# Editing a minibinder against a RelE/ParE family toxin

The target is a type II toxin-antitoxin system toxin of the RelE/ParE family, from Bacteroidota, and the sequence here may be just one domain of it. The site is a pair of helices and the N-terminal strand beside them, a mix of hydrophobic and charged surface. All structures and binding outcomes below are computational estimates, and none has been measured.

Target sequence: MGAYKISKECEIDISEIYEYGIEKFGLKQAQEYLIGLHNLFQTLTENSGIGTDASEFYLTLKRFVYKSHMVFYLQSESGIFIVRTLSQKYGLRTSFDIIISKK

Starting binder, 91 residues: DEFLELFDAEFFRALIDGSSPAGRASLRLLMLLMIRVVMRRLRRAGRPGSQALVRLYEEYRQYFEQNPDAEPTRESIEEFVRRIAEAVRAQ

Predicted starting complex, target first:
């Protein structure tokens, strides 16, 4: 059974989301958001086709909107690889230069 | 230490209870995220980076890479939280 993995860059993305959530909304709300992301990643592992095409940034990339963020992922042989989780406020082209270097 | 309040064993246990079997293996990545959060918050508070925390992060990362089917347990979560507390105090 496949599982999700996350990139080092996405670890930073999620840590920033969590810390911001703690600061602005408190620990409980930040924990709930993180549980929601985990649940989404599990869903994407089982139903990777529910995301929309994001190949304009990288071949075979998909995306899925979760609340105020956009989850970018690739299918892999062992499951799903979460590349980035980005606020919709940032420029997406610059954010994906790191994906190319990781591959 | 106020940074240790971020590590809540009950939070991780709730994640385990709500996870599918495949999802439990992926919880190891959230454990790694929590170490990163501690390191960042200590840095922002003006405390120098801890080699103990860096080594702990790499130890868990290597362990999880070598053991892709390992599932967190209540015991391993409690040990995880304890080791973070020790690494924070070692600064």
């Amino acid at each position: 059974m496949g599982a999700y993995k996350i990139s080092k860059e996405c670890e930073i993305d999620i840590s920033e989301i969590y810390e911001y959530g703690i600061e602005k909304f408190g620990l409980k709300q930040a924990q709930e958001y993180l549980i929601g992301l985990h649940n989404l990643f599990q869903t994407l592992t089982e139903n990777s086709g529910i995301g929309t095409d994001a190949s304009e940034f990288y071949l075979t990339l998909k995306r899925f909107v979760y609340k105020s963020h956009m989850v970018f992922y690739l299918q892999s042989e062992s499951g799903i690889f979460i590349v980035r989780t980005l606020s919709q406020k940032y420029g997406l082209r610059t954010s994906f230069d790191i994906i190319i270097s990781k591959k | 230490d106020e940074f240790l309040e971020l590590f809540d064993a009950e939070f991780f246990r709730a994640l385990i209870d709500g996870s599918s079997p495949a999802g439990r293996a992926s919880l190891r990545l959230l454990m790694l995220l929590m170490i990163r959060v501690v390191m960042r918050r200590l840095r922002r508070a003006g405390r120098p980076g801890s080699q103990a925390l860096v080594r702990l992060y790499e130890e868990y990362r290597q362990y999880f890479e070598q053991n892709p089917d390992a599932e967190p347990t209540r015991e391993s979560i409690e040990e995880f939280v304890r080791r973070i507390a020790e690494a924070v105090r070692a600064q």

The binder's third helix lies across the site, reaching from Y4 on the target's strand to E19 on one of its helices. The binder's second helix covers target L34, I35 and H38. Each trial edits the best design so far, the incumbent, and is compared with it.

## Trial 1: S20→T and L30→I

Binder S20, in a loop, hydrogen-bonds through the backbone to target Q42, while L30 in the third helix rests against target L34. The pair ranks better and becomes the incumbent. T20 keeps the backbone bond, and I30 leans toward target H38. Branched side chains may fit more snugly here, though neither edit can be credited alone.

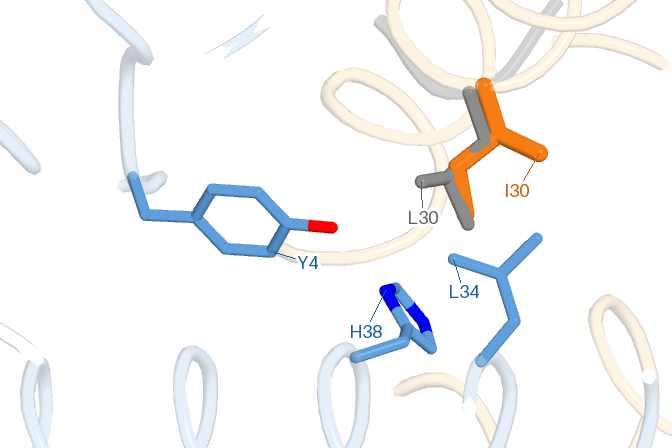
L30→I beside target Y4, L34 and H38, with the old side chain in gray, the new one in orange and target residues in blue. These views use one predicted model apiece and draw its polar contacts as dashes; the description keeps to bonds found in a majority of the models.

## Trial 2: L15→I

In the second helix, binder L15 sits against target I35 and H38. The calculation disfavors isoleucine, so leucine stays. I15 only grazes those residues, suggesting that branching nearer the backbone puts its bulk in the wrong place.

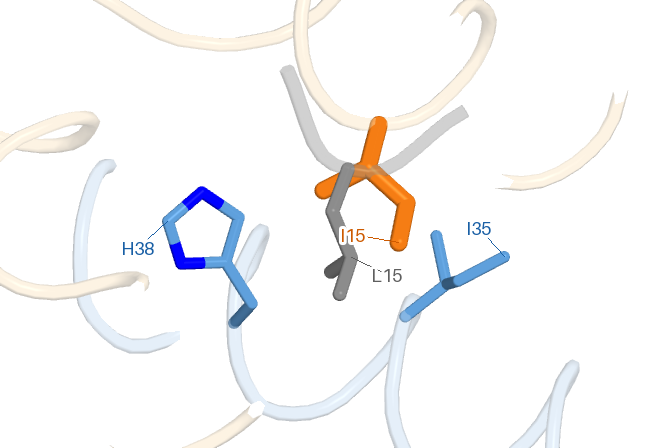
L15→I with target I35 and H38.

## Trial 3: L27→F and R41→I

Both positions are in the third helix: binder L27 contacts target H38, and R41 brushes target E19 and I22. This variant ranks lower and is dropped. It has no reliably predicted pose, so contacts cannot explain the result.

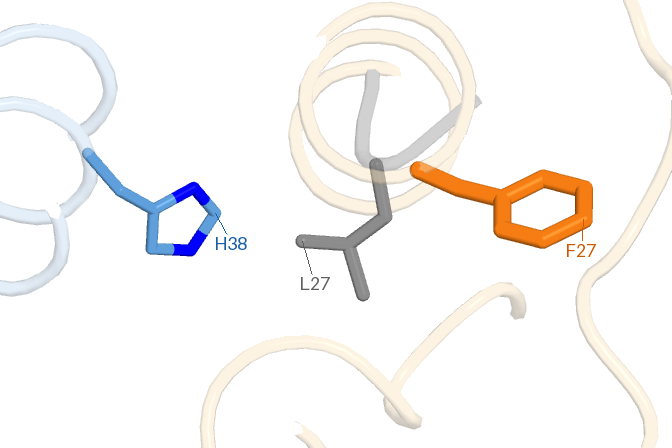
L27→F with target H38.

## Trial 4: R40→Q

Binder R40, late in the third helix, lies against target E19 and forms a salt bridge with it. The ranking is about the same, and the incumbent stands. Neutral Q40 loses the bridge and only skims target S15 and E19, so that charge pair appears dispensable.

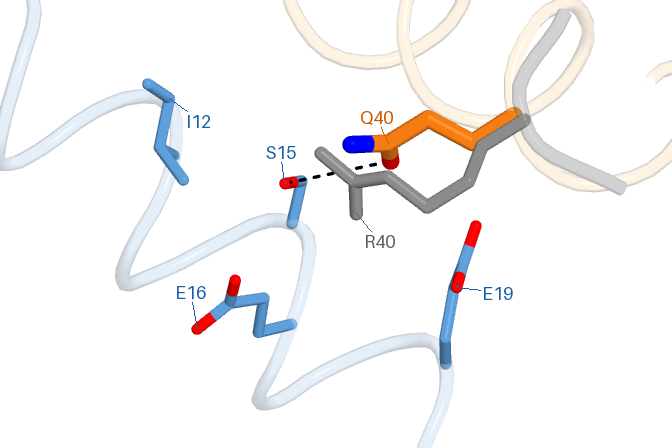
R40→Q with target I12, S15, E16 and E19.

## Trial 5: A14→G and I30→V

Binder A14, in the second helix, is at the fringe of target I35, and I30 meets target H38. The pair is predicted to bind more weakly and is discarded. Neither smaller residue holds a steady contact, and binder F11 and L15 lose some packing too. Lost hydrophobic surface could be responsible, as could glycine loosening the helix.

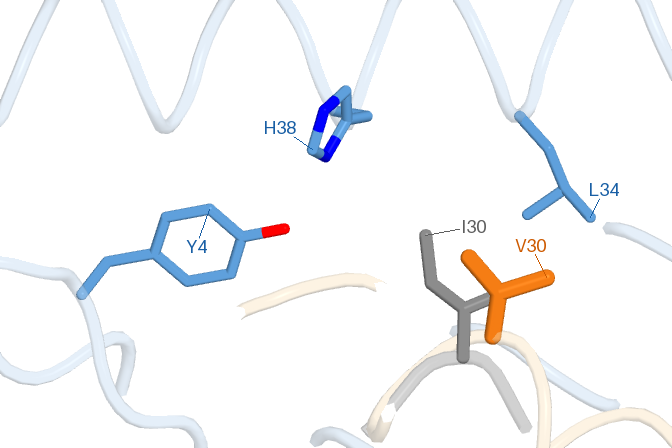
I30→V with target Y4, L34 and H38.

## Trial 6: A14→R and S26→G

Binder A14 has only its light touch on target I35. S26, early in the third helix, rests on target Y4 and hydrogen-bonds to its backbone. These edits are predicted to boost binding, and both are kept.

R14 forms a salt bridge with target E32 and lies along I35. G26 makes little contact, but binder A22 gains a backbone-to-backbone hydrogen bond with target Y4, and T20 bonds to target E46. The new charge pair, a closer approach to the strand, or both may explain the gain.

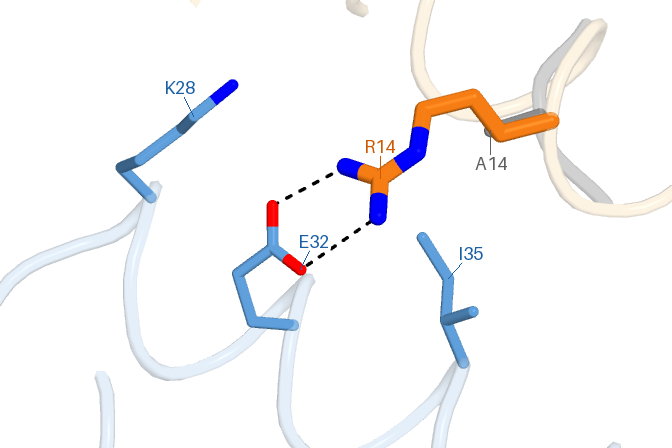
A14→R with target K28, E32 and I35.

## Trial 7: L33→I

Midway along the third helix, binder L33 nestles among target I14, S15, Y18 and L34. The swap leaves the ranking essentially level and is not adopted. I33 keeps target I14 and S15 while shifting toward E11, so the spot seems to accept either shape.

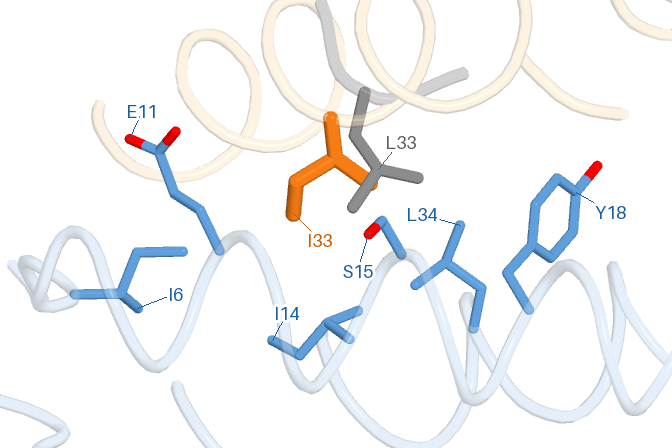
L33→I with target I6, E11, I14, S15, Y18 and L34.

## Trial 8: G18→S, S19→Q and V37→D

Binder G18, ending the second helix, makes a backbone hydrogen bond to target Q42, and loop residue S19 bonds to target H38. V37, in the third helix, sits against target Y18 and E19. The trio ranks far worse and is rejected. No dependable pose emerges. Aspartate beside target E19 would plausibly be repelled, but the other edits could also disrupt the turn.

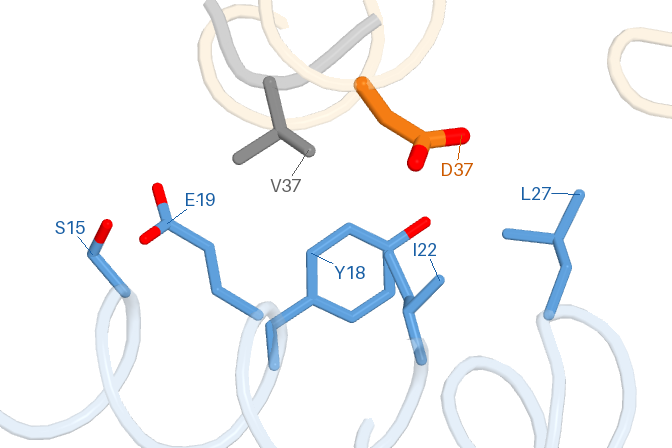
V37→D with target S15, Y18, E19, I22 and L27.

## Trial 9: E5→A and G26→D

Binder E5, in the first helix, grazes target L27 and Q31, and G26 lies lightly against target Y4. The combination is predicted to diminish binding, leaving the incumbent in place. A5 has no stable contact. D26 touches and hydrogen-bonds to target Y4, but the binder's A22–Y4 backbone bond and T20–E46 bond to the target disappear. A side chain at 26 may hold this region away from the strand.

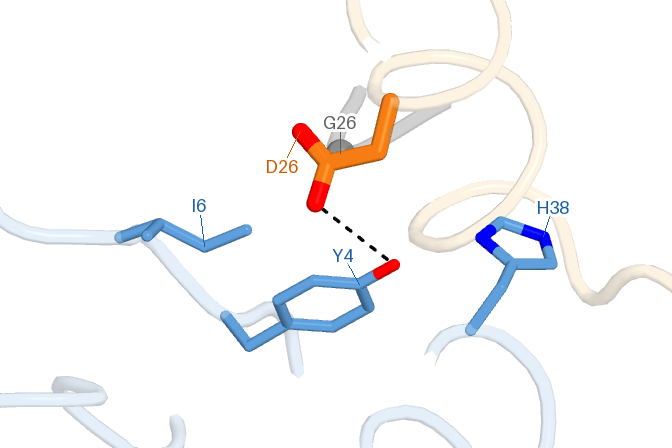
G26→D with target Y4, I6 and H38.

## Trial 10: L29→A

Binder L29, in the third helix, contacts I6 on the target's strand. Alanine is favored by the calculation and carried forward. A29 still reaches target I6, while binder T20 gains a hydrogen bond to target Q42 and R41 a salt bridge with target E19. A methyl group is apparently enough, and removing bulk may let the helix settle.

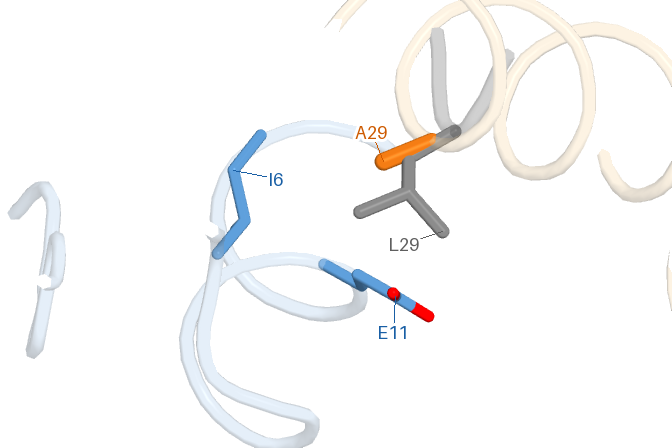
L29→A with target I6 and E11.

## Trial 11: R40→A

Binder R40 still has its salt bridge to target E19. With alanine, predicted binding is about unchanged, and arginine remains. A40 makes no lasting contact. As with glutamine, the loss costs little, perhaps because binder R41 and R44 can also serve this acidic patch.

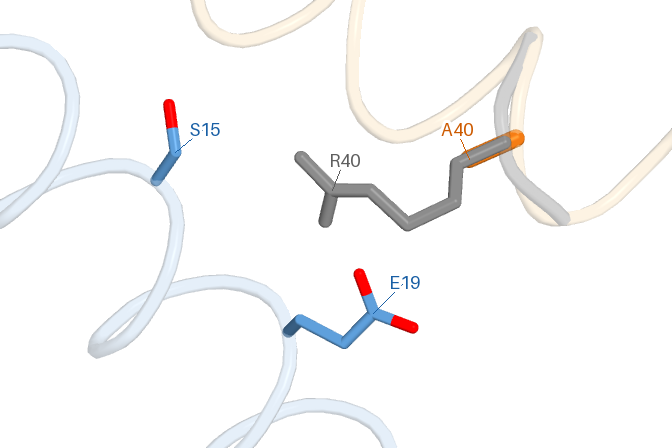
R40→A with target S15 and E19.

## Trial 12: L33→S

In this incumbent, binder L33 lies against target I14 and S15. Serine ranks about equally and is not taken up. S33 retains those contacts and hydrogen-bonds to the backbone of target E11, which may offset its smaller hydrophobic surface.

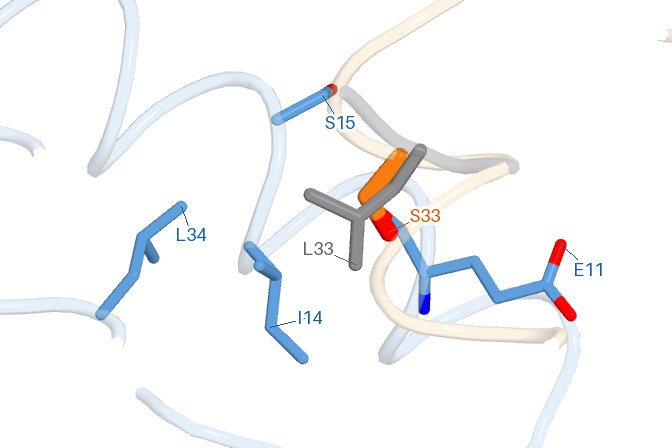
L33→S with target E11, I14, S15 and L34.

## Trial 13: L6→F, V37→M and R40→K

Binder L6, in the first helix, contacts target L27. V37 sits among target S15, Y18 and E19, and R40 pairs with that E19. The set ranks worse and is set aside. F6 and K40 preserve the old contacts, whereas M37 slides toward target Y18 and I22, and binder R41 loses its bridge to E19. Given the tolerance at 40, the larger residues at 6 and 37 are likelier causes.

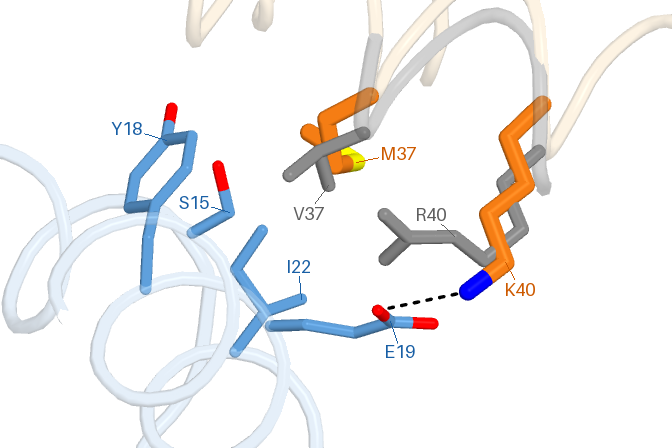
V37→M and R40→K with target S15, Y18, E19 and I22.

## Trial 14: S19→N and G23→R

Binder S19 hydrogen-bonds to target H38, and G23, near the start of the third helix, skims target Y4, H38 and Q42. The calculation disfavors the pair, so neither is retained. N19 keeps its bond, and R23 adds a salt bridge to target E46 and a backbone bond to H38. However, binder F11, L15 and G18 all lose contacts, suggesting that the added bulk displaces the second helix.

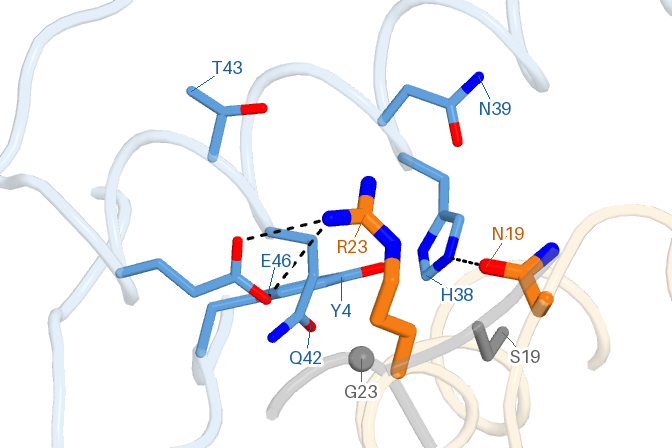
G23→R and S19→N with target Y4, H38, N39, Q42, T43 and E46.

## Trial 15: G26→W

Binder G26 has only marginal contact with target Y4. Tryptophan is predicted to bind far more weakly, and glycine stays. W26 reaches target Y4, I6, I14, H38 and F41, but binder L27, A29 and M34 lose their packing against target H38, I6 and L34, respectively. The ring probably acts as a wedge under the helix, so its extensive contacts come at its neighbors' expense.

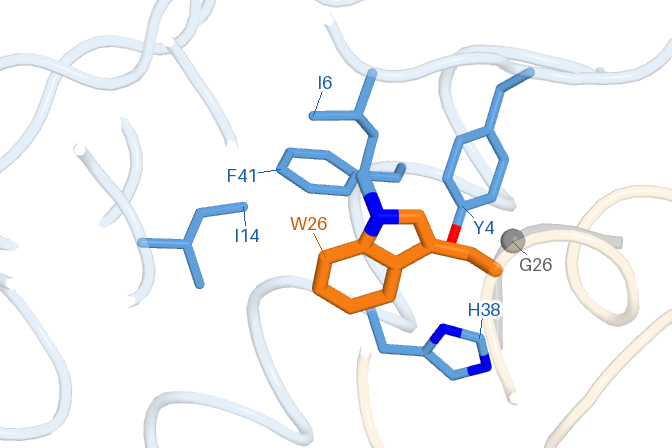
G26→W with target Y4, I6, I14, H38 and F41.

## Trial 16: E5→K and R14→D

Binder E5 is at the edge of target L27 and Q31, while R14 pairs with target E32 and covers I35. These charge reversals rank lower and are dropped. K5 remains peripheral, and D14 has no steady partner. Replacing a salt bridge with a like charge near target E32 is the likelier cost, although it is not tested alone.

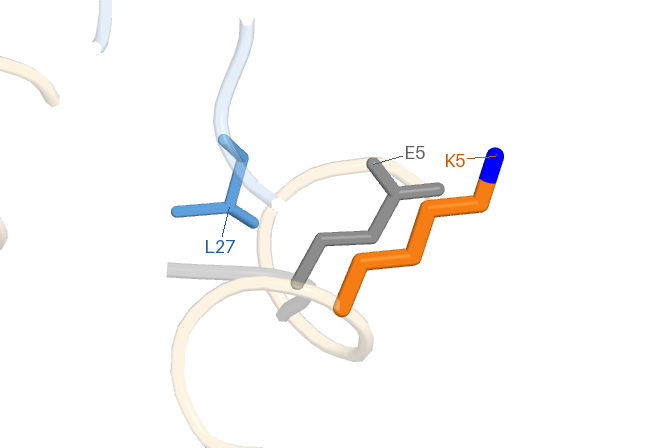
E5→K with target L27.

## Trial 17: A25→I

Binder A25, in the third helix, just reaches A3 and Y4 on the target's strand. With isoleucine the design is predicted to bind more tightly, and it becomes the incumbent. I25 makes firm contact with target A3, and farther away binder Y57 hydrogen-bonds to target E11. There seems to be room here for a larger hydrophobic group to cover the strand.

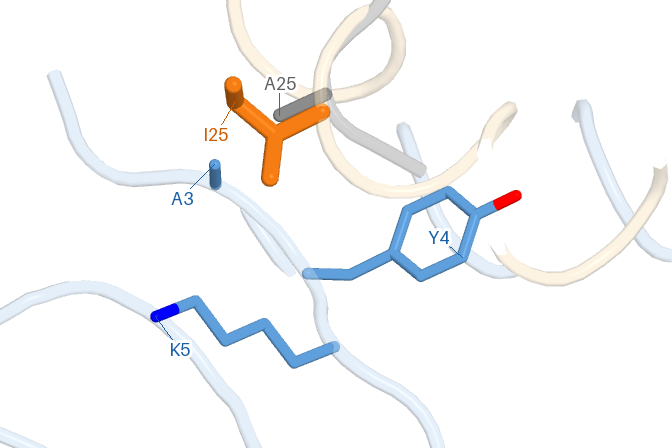
A25→I with target A3, Y4 and K5.

## Trial 18: A29→P and R61→K

Binder A29 touches target I6. R61, in the fourth helix, forms a salt bridge with target E11 but also presses against the like-charged K8. The pair ranks worse and is not kept. P29 still meets I6, while K61 has no persistent contact. Proline may strain the helix, or lysine may give up the bridge while keeping an unhelpful positive charge.

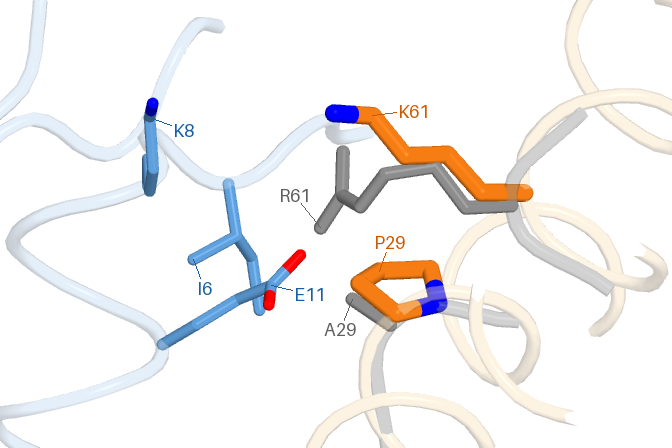
A29→P and R61→K with target I6, K8 and E11.

## Trial 19: L6→M, M34→T and R61→S

Binder L6 now only brushes target Y18, I22 and L27. M34, in the third helix, rests on target Y18, and R61 lies by target K8 and E11. The trio ranks higher and is adopted. M6 settles against target L27, while T34 and S61 make only faint contacts. Binder R40 gains a bond to the backbone of target S15, and R41 meets target I22. Relief of repulsion near K8 and better seating of the helices are both plausible, but the edits cannot be separated.

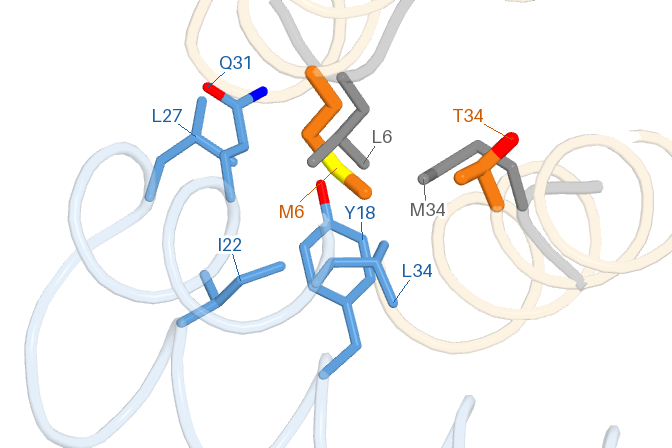
L6→M and M34→T with target Y18, I22, L27, Q31 and L34.

## The final design

The trial 19 design is the overall best. It ranks far better than the start and has a confidently predicted interface. It carries L6→M, A14→R, S20→T, A25→I, S26→G, L29→A, L30→I, M34→T and R61→S.

Final binder: DEFLEMFDAEFFRRLIDGSTPAGRIGLRAIMLLTIRVVMRRLRRAGRPGSQALVRLYEEYSQYFEQNPDAEPTRESIEEFVRRIAEAVRAQ

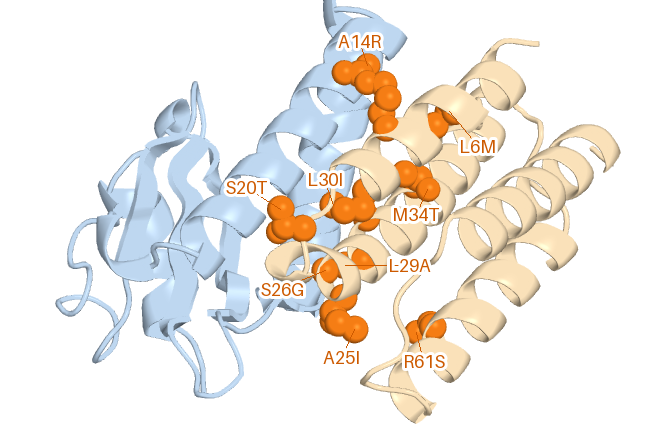
The whole final complex, with the target in pale blue, the binder in pale orange and side chains that differ from the start as orange spheres.

## What this target wants from a binder

The predictions favor hydrophobic cover for target L34, I35 and H38, supplied by binder F11, L15, L27 and I30, with leucine preferred to isoleucine at 15. Binder M6 covers target L27, and compact V37 fits beside target Y18.

Along the target's strand, they favor isoleucine at binder 25, glycine at 26 and alanine at 29, with the binder's backbone close enough to hydrogen-bond to target Y4. The binder's G18, S19 and T20 turn adds hydrogen bonds to target H38, Q42 and E46.

The best-ranked design offers positive charge to the target's acids: binder R14 to E32, R36 to E11, and R40 and R44 to E19. R40 is individually replaceable, and position 33 accepts leucine, isoleucine or serine.

The clearest thing to avoid is bulk at binder 26. On the weaker evidence of combined edits, the predictions also disfavor acids at 14 or 37, a large side chain at 23, proline at 29 and possibly positive charge near target K8.